Editing a nanobody against a DUF6483 family protein

The target is a DUF6483 family protein from Eubacteriales: MGLFYKQKQDKFLDFESLSGDDMIYIVLKKLVAEGKFNEGENFLFEEAKKNITPRVFNIGTWFYETLNEKEDEELLKANFTREEIEDGLKDFKKIFKAMNK

The starting binder is a nanobody, numbered sequentially along its chain: EVQLQASGGGLVQPGGSLRLSCAASGIKSINNFMSWYRQAPGKQREVVATINGFGFTFYQDSVEGRFTISRDMAKNTVYLQMNSLKPEDTAVYFCNAVVYKDGLVDYWGQGTQVTVSS

The two are predicted to dock like this:
């Protein structure tokens, strides 16, 4: 957690002014940009189980669509596959099955 | 520039139907999700239904089975078909879009009045 004056003010604003759902999106963007797709998927599932909302569902579908737009080589470098995108999205939707009765 | 244009409200008897429309400009369908909210007199604004770029939907319990959200991807327009309307559905209805940018960015349309009264 930033310890400098500027970082403490930014830390307060970053942590207290963002919704929990919006924070999920920001973290996922960073993990995707860093090529940490498995870490992103794990984080997404952990947060989604805590907060089953339409906004979190839509953030999760954004995550999988963003990965699906990547080239095979980029997925492979991150130890990820097209099959995991399909399987991951299927499993993610199960968390939200009550929303799509 | 993102703009949302909501329409289709009106006065209807209990049991009647209305169809709301919200045309969006300045956003792409895949890069957003769209929702209808409503605000009744003396109450807080609440989500009614949402739909994302993949066609997945969410409904508030009180409207599920009566309301249907749908989207025309080519026109970037979202609809709310409201059937079996009840007096408690009386509210100003607002269209909302959320766009994936550096953060999540909400855009709001003007409200359209729905009144359910005999």
């Amino acid at each position: 957690m930033g310890l400098f004056y500027k970082q403490k003010q930014d830390k307060f604003l970053d942590f207290e002014s963002l919704s929990g759902d919006d924070m999920i999106y920001i973290v996922l963007k960073k993990l995707v940009a860093e090529g940490k797709f498995n870490e992103g998927e794990n984080f997404l599932f952990e947060e989604a189980k805590k907060n089953i909302t339409p906004r979190v569902f839509n953030i999760g579908t954004w995550f999988y669509e963003t990965l699906n737009e990547k080239e095979d080589e980029e997925l492979l470098k991150a130890n990820f596959t097209r099959e995991e995108i399909e399987d991951g999205l299927k499993d993610f939707k199960k968390i939200f099955k009550a929303m799509n009765k | 520039e993102v703009q949302l244009q909501a329409s289709g409200g009106g006065l209807v008897q209990p049991g009647g139907s209305l169809r709301l429309s919200c045309a969006a400009s300045g956003i792409k369908s895949i890069n957003n999700f769209m929702s209808w909210y409503r605000q009744a007199p003396g109450k807080q604004r609440e989500v009614v239904a949402t739909i994302n770029g993949f066609g997945f939907t969410f409904y508030q319990d009180s409207v599920e089975g009566r309301f249907t959200i749908s989207r025309d991807m080519a026109k970037n327009t979202v609809y709310l078909q409201m059937n079996s309307l009840k007096p408690e559905d009386t509210a100003v209805y607002f269209c909302n879009a959320v766009v994936y940018k550096d953060g999540l960015v909400d855009y709001w349309g003007q409200g359209t009045q729905v009144t359910v009264s005999s």

All structures and binding outcomes here are computed predictions, not laboratory measurements.

1. Problem: Is the F54H, F58L, K101G mutant predicted to retain less affinity than the baseline (the best design so far, here the starting one)? Solution: No, it holds far more, and becomes the baseline. In CDR2, H54 still lies against target E65, while L58 keeps target P54 and trades M99 for F57 and F96, perhaps fitting that hydrophobic patch better. In CDR3, G101 keeps the backbone hydrogen bonds to target Y25 and K29, which need no side chain. No single edit can take the credit.

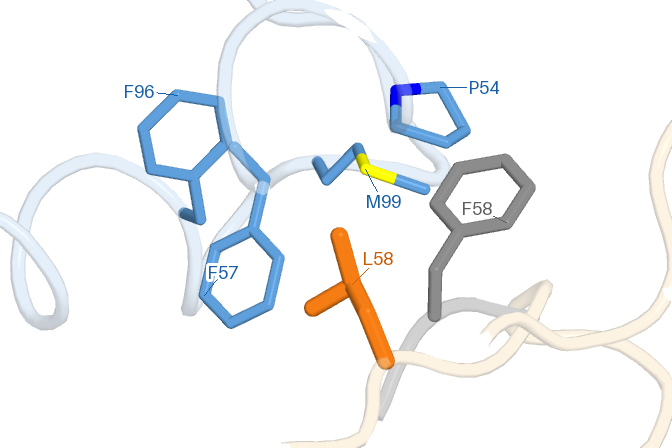
F58L (old side chain gray, new orange) is shown with target P54, F57, F96 and M99 (blue). These views use one predicted model apiece and draw its polar contacts as dashes; the discussion ignores those that don't recur across predictions.

2. Problem: True or false: together, F33L, F56W and Y107F change predicted binding very little. Solution: False; it deteriorates sharply, and the model cannot place the mutant reliably. In the baseline, F33 in CDR1 rests on target R55 and N58, F56 in CDR2 spans target F57, T61, E65, L89 and K93, and Y107 in CDR3 makes no lasting contact. Tryptophan may crowd its site, or leucine may cover too little.

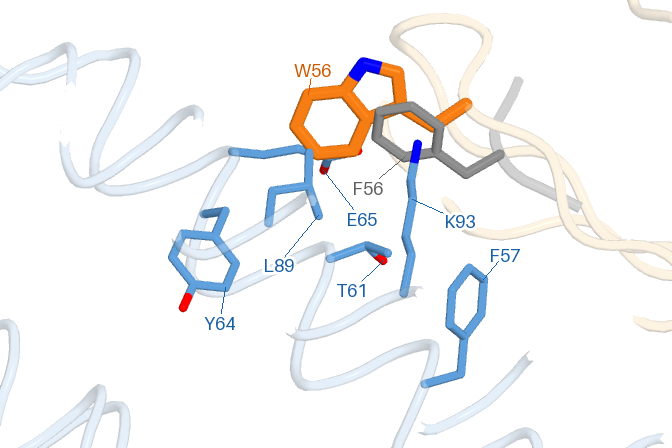
F56W is shown with target F57, T61, E65, L89 and K93.

3. Problem: Is the N31V mutant worth pursuing for binding? Solution: No, it is predicted to bind far worse. Neither asparagine nor valine at this CDR1 position holds a steady contact with the target, so the contacts leave the loss unexplained.

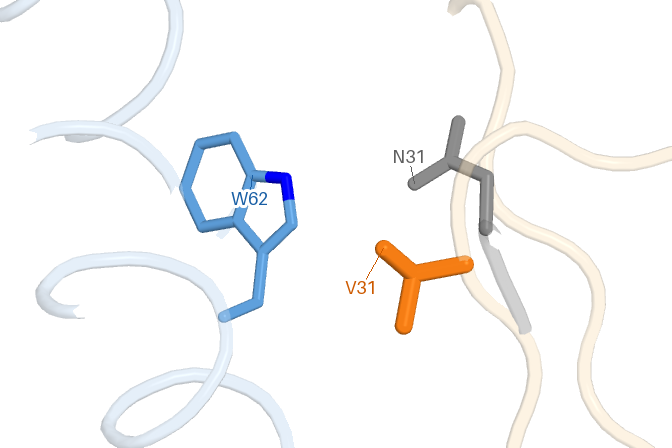
N31V is shown with target W62.

4. Problem: Judge the F56N mutant: does predicted binding drop? Solution: No, it climbs, and this becomes the baseline. Asparagine gives up the ring's contacts with target E65 and L89, still meets F57, T61 and K93, and adds a hydrogen bond to K93. A small polar group seems to suit this partly charged surface better than phenylalanine does.

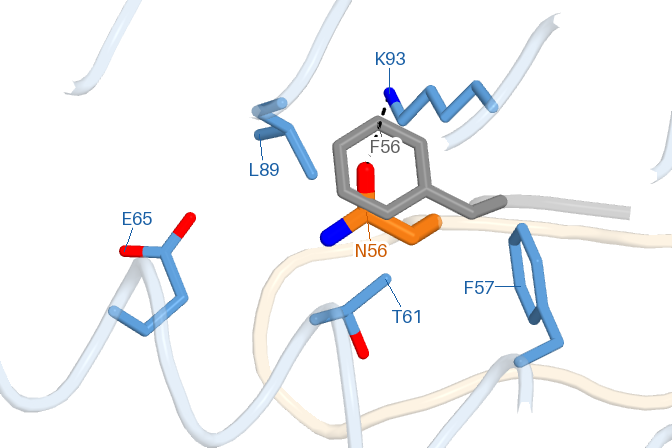
F56N is shown with target F57, T61, E65, L89 and K93.

5. Problem: Would H54K, L104V and V105Q together make the binder better? Solution: Probably not; the prediction is far worse, with no dependable pose. In the baseline, H54 meets target E65, while in CDR3 L104 nestles among target D22, Y25, R55 and I59, and V105 grazes target D10. Valine may be too short to replace that leucine, though the three edits cannot be separated.

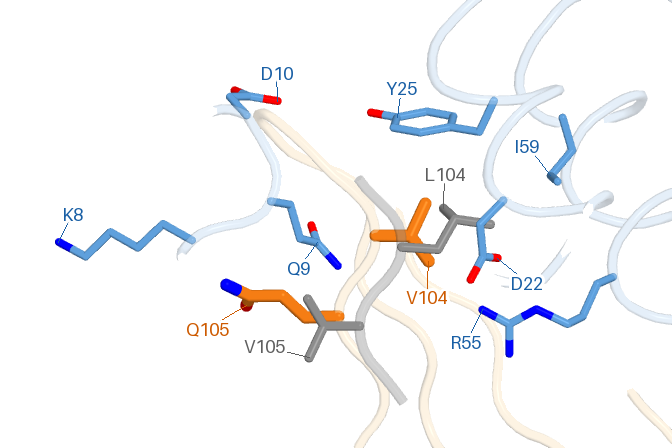
L104V and V105Q are shown with target D10, D22, Y25, R55 and I59.

6. Problem: Would F33W, D106Y and Y107N together be a step backward? Solution: Yes, predicted binding worsens greatly, and the mutant's placement is uncertain. Tyrosine cannot keep the salt bridge from D106 in CDR3 to target R55, and tryptophan adds bulk where F33 meets target R55 and N58. Either could matter; Y107 only brushes target D10.

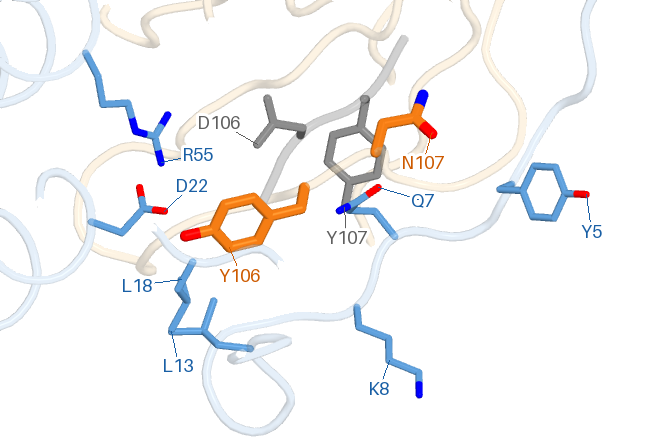
D106Y and Y107N are shown with target K8, D22 and R55.

7. Problem: Is the L104I mutant predicted to retain less affinity than the baseline? Solution: Yes, far less, and no trustworthy pose emerges. Isoleucine matches leucine in size and hydrophobicity but branches nearer the backbone. The site formed by target D22, Y25, R55 and I59 therefore appears sensitive to shape.

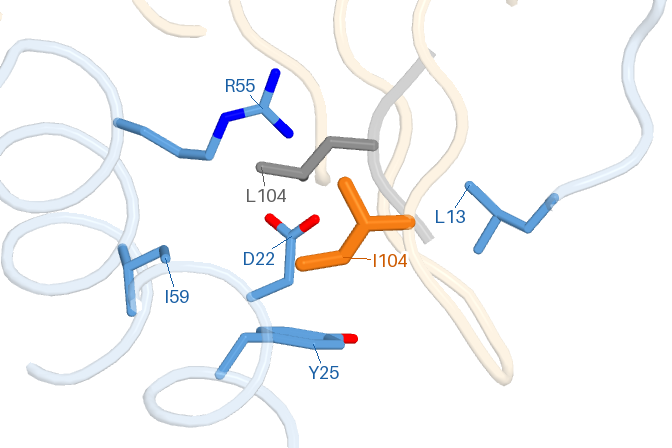
L104I is shown with target D22, Y25, R55 and I59.

8. Problem: True or false: G103T changes predicted binding very little. Solution: True, and the baseline stays. Like glycine, threonine at this CDR3 position only skims target Y25 and I26, suggesting room for a small side chain but little to gain. Elsewhere, binder N56 stops packing against target K93.

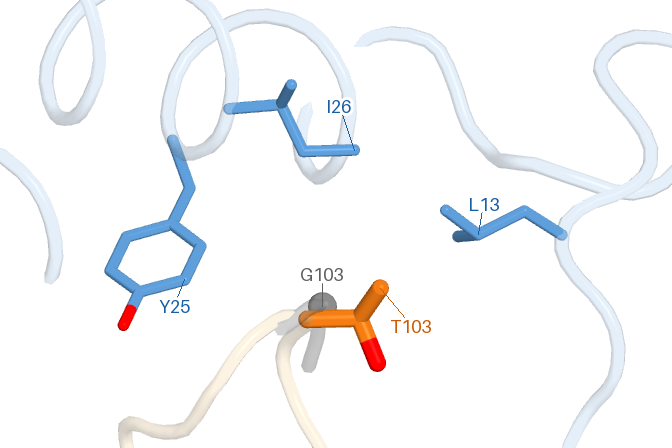
G103T is shown with target L13, Y25 and I26.

9. Problem: Is the L104W mutant worth pursuing for binding? Solution: No, it is expected to bind far worse, and its position on the target is unresolved. The double ring is probably too large for the space leucine fills between target D22, Y25, R55 and I59.

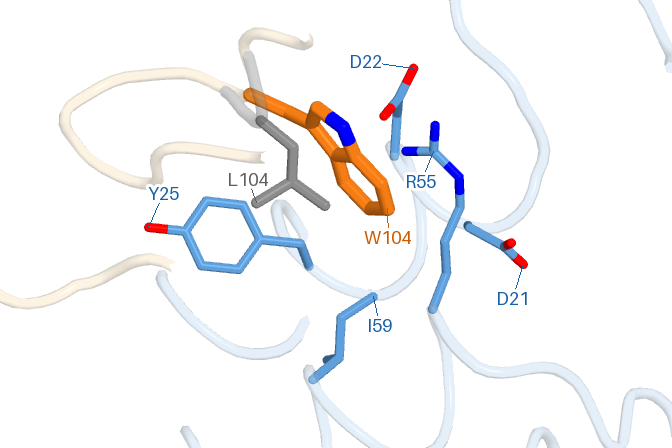
L104W is shown with target D22, Y25, R55 and I59.

10. Problem: Judge the F33V, L58Y, Y59P mutant: does predicted binding drop? Solution: Yes, steeply, leaving no reliable pose. Valine removes the ring lying on target R55 and N58, and tyrosine puts a larger, more polar group where L58 meets target F57 and F96. Binder Y59 has no steady contact, but proline could distort the CDR2 backbone. Any of these may contribute.

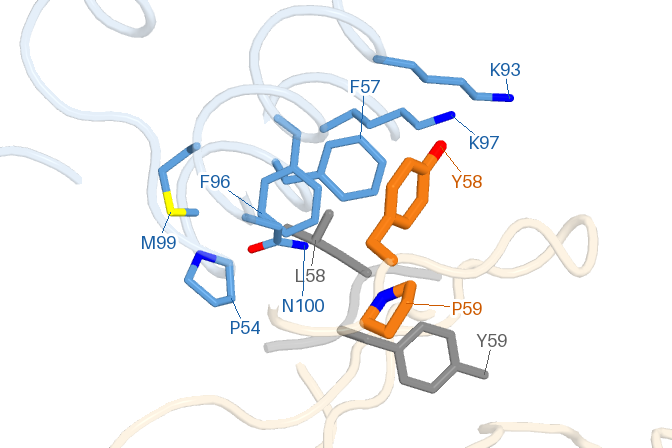
L58Y and Y59P are shown with target P54, F57, F96 and N100.

11. Problem: Would N52D make the binder better? Solution: Probably, yes; predicted binding improves, and this becomes the baseline. Aspartate keeps the hydrogen bond from this CDR2 position to target T61, while binder F33 loses touch with target R55. A charged acceptor may strengthen that bond, but the contacts alone do not explain the gain.

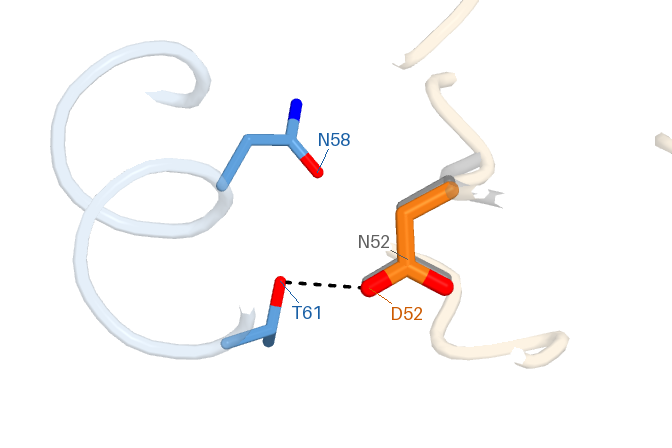
N52D is shown with target N58 and T61.

12. Problem: Would N56H, G103W and L104I together be a step backward? Solution: Yes, predicted binding worsens greatly. H56 preserves the contacts of N56, whose hydrogen bonds now reach both target E65 and K93. W103 loses glycine's light touch on target Y25, and I104 keeps target D22 and Y25 but loses R55 and I59. The pose shifts, bringing binder F33 onto target R55 and binder Y100 onto target I59. L104I is the likeliest cause, given its result alone.

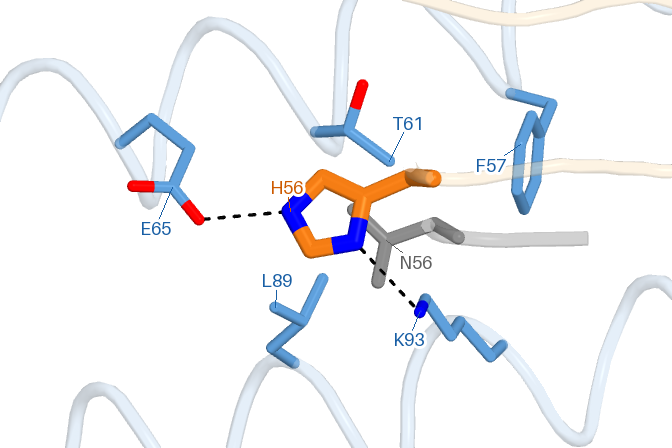
N56H is shown with target F57, T61, E65, L89 and K93.

13. Problem: Is the F33Y mutant predicted to retain less affinity than the baseline? Solution: No, it retains about the same, and the edit is not kept. Both rings rest on target N58, and the added hydroxyl gains no new partner.

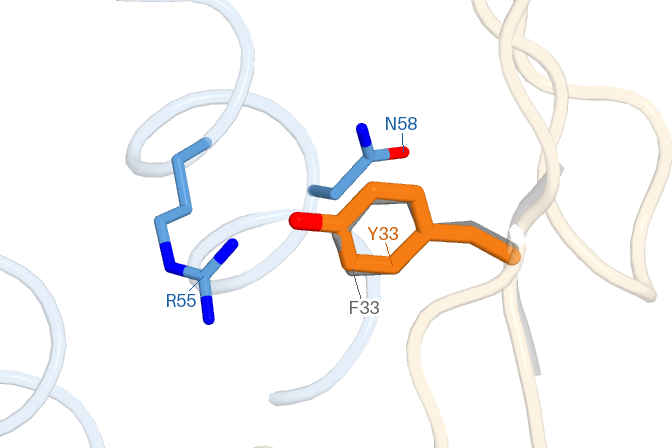
F33Y is shown with target R55 and N58.

14. Problem: True or false: D106Q changes predicted binding very little. Solution: False; it deteriorates sharply. The salt bridge to target R55 becomes a hydrogen bond, and the pose shifts. Binder L104 loses contact with R55, and binder N56 loses its hydrogen bond to target E65. The negative charge seems to help anchor the whole arrangement.

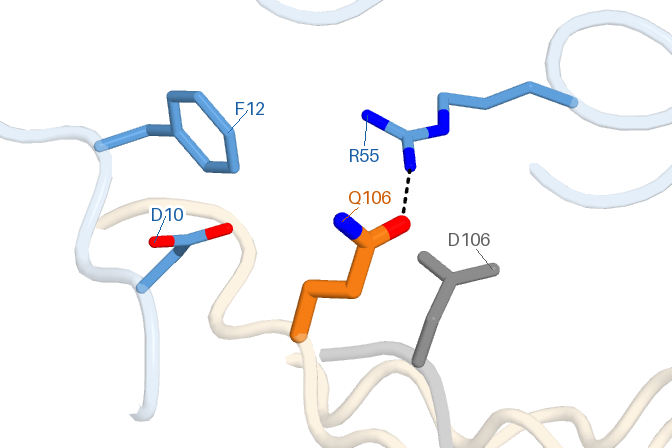
D106Q is shown with target D10, F12 and R55.

15. Problem: Is the L104Q mutant worth pursuing for binding? Solution: No, it is predicted to bind far worse, with no convincing placement. Although target D22 and R55 are charged, a polar amide is probably a poor substitute for leucine against target Y25 and I59.

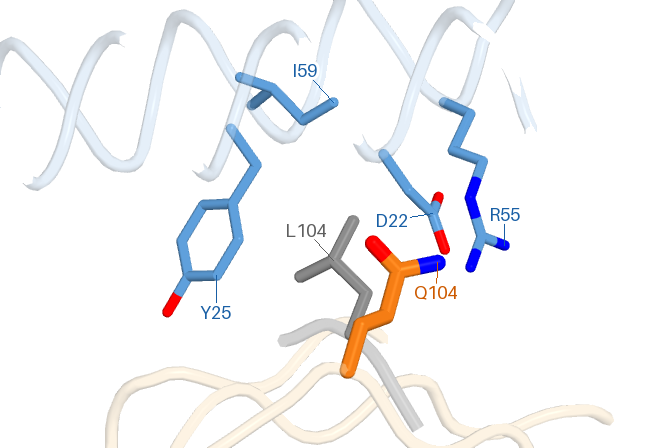
L104Q, overlaid on the baseline's pose, is shown with target D22, Y25, R55 and I59.

16. Problem: Judge the N56F mutant: does predicted binding drop? Solution: Yes, it drops. The restored ring packs against target F57, T61, E65 and L89, and binder V98 picks up target R55, but the hydrogen bonds to target E65 and K93 disappear. As in mutant 4, polar bonding appears more valuable here than broader packing.

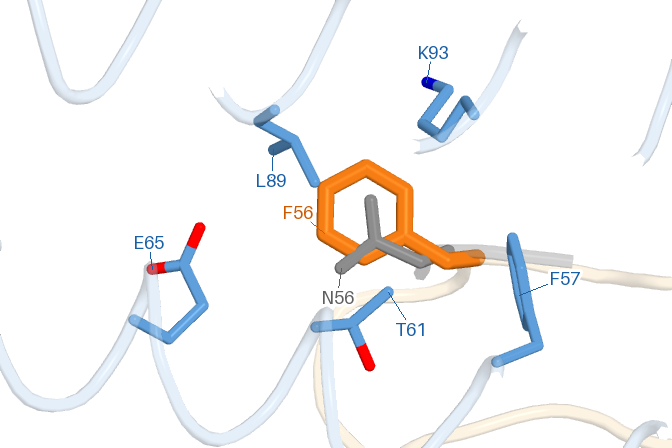
N56F is shown with target F57, T61, E65, L89 and K93.

17. Problem: Would F33P make the binder better? Solution: Probably not; predicted binding looks far worse. The binder adopts a different pose, with P33 against target D22 where F33 meets target N58 in the baseline. Proline removes the aromatic ring and constrains the backbone, and either change could unsettle the fit.

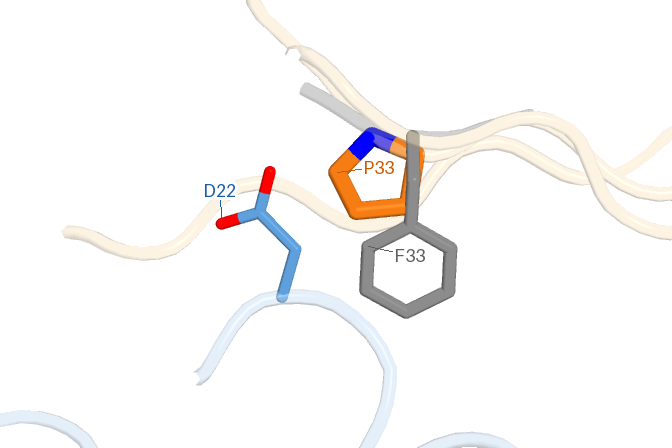
F33P is shown with target D22, with the two binder models superimposed.

18. Problem: Would Y59R, Y100A and L104F together be a step backward? Solution: Yes, predicted binding worsens greatly, and no clear pose remains. Alanine removes the CDR3 tyrosine that lies against target Y25 and W62 and hydrogen-bonds to the backbone of target N58. Phenylalanine enlarges position 104, already sensitive to single edits, while Y59 merely grazes target N100. The first two changes are plausible causes, but neither is isolated here.

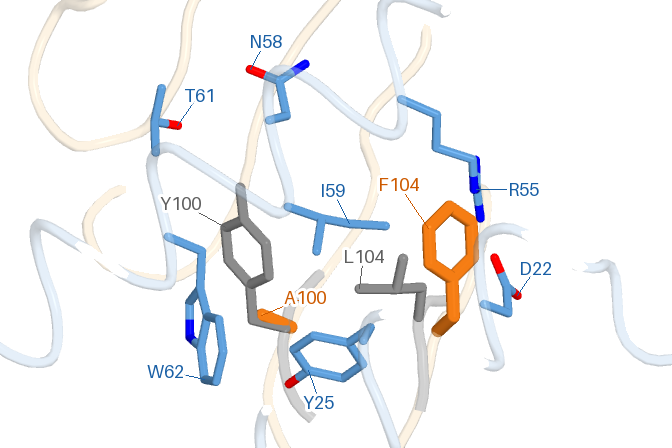
L104F and Y100A, overlaid on the baseline's pose, are shown with target Y25, R55, N58, I59 and W62.

The best design is mutant 11, which carries N52D, F54H, F56N, F58L and K101G. It has a confidently modelled interface and is predicted to bind far better than the start: EVQLQASGGGLVQPGGSLRLSCAASGIKSINNFMSWYRQAPGKQREVVATIDGHGNTLYQDSVEGRFTISRDMAKNTVYLQMNSLKPEDTAVYFCNAVVYGDGLVDYWGQGTQVTVSS

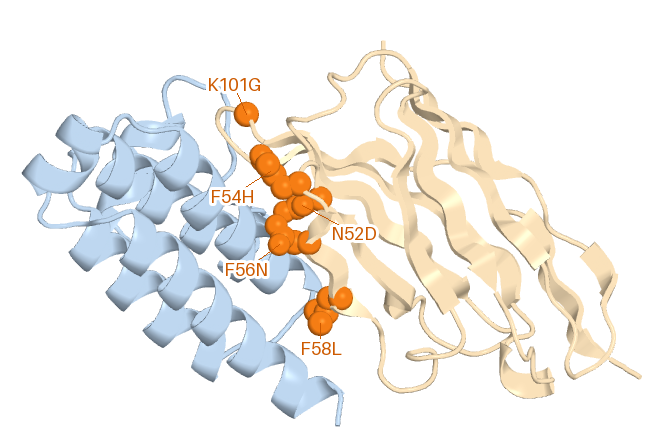
The final complex is shown with the target pale blue, the binder pale orange and the changed side chains as orange spheres.

Against this target's largely helical surface, the predictions favor a precisely fitted CDR3. They favor leucine at 104 against target D22, Y25, R55 and I59, and a negative charge at 106 to pair with target R55. The best design also keeps Y100 against target Y25 and W62, the G101 backbone bonded to target Y25 and K29, and a salt bridge from D102 to K29, though none of these is tested alone.

In CDR2, the predictions favor aspartate at 52 for target T61 and asparagine at 56 for target E65 and K93. H54 beside target E65 and L58 against target P54, F57 and F96 are supported only as a group with G101. In CDR1, phenylalanine or tyrosine at 33 suits target N58.

The predictions discourage reshaping, enlarging or adding polarity to L104, neutralizing D106, restoring phenylalanine at 56, and placing proline at 33 or valine at 31.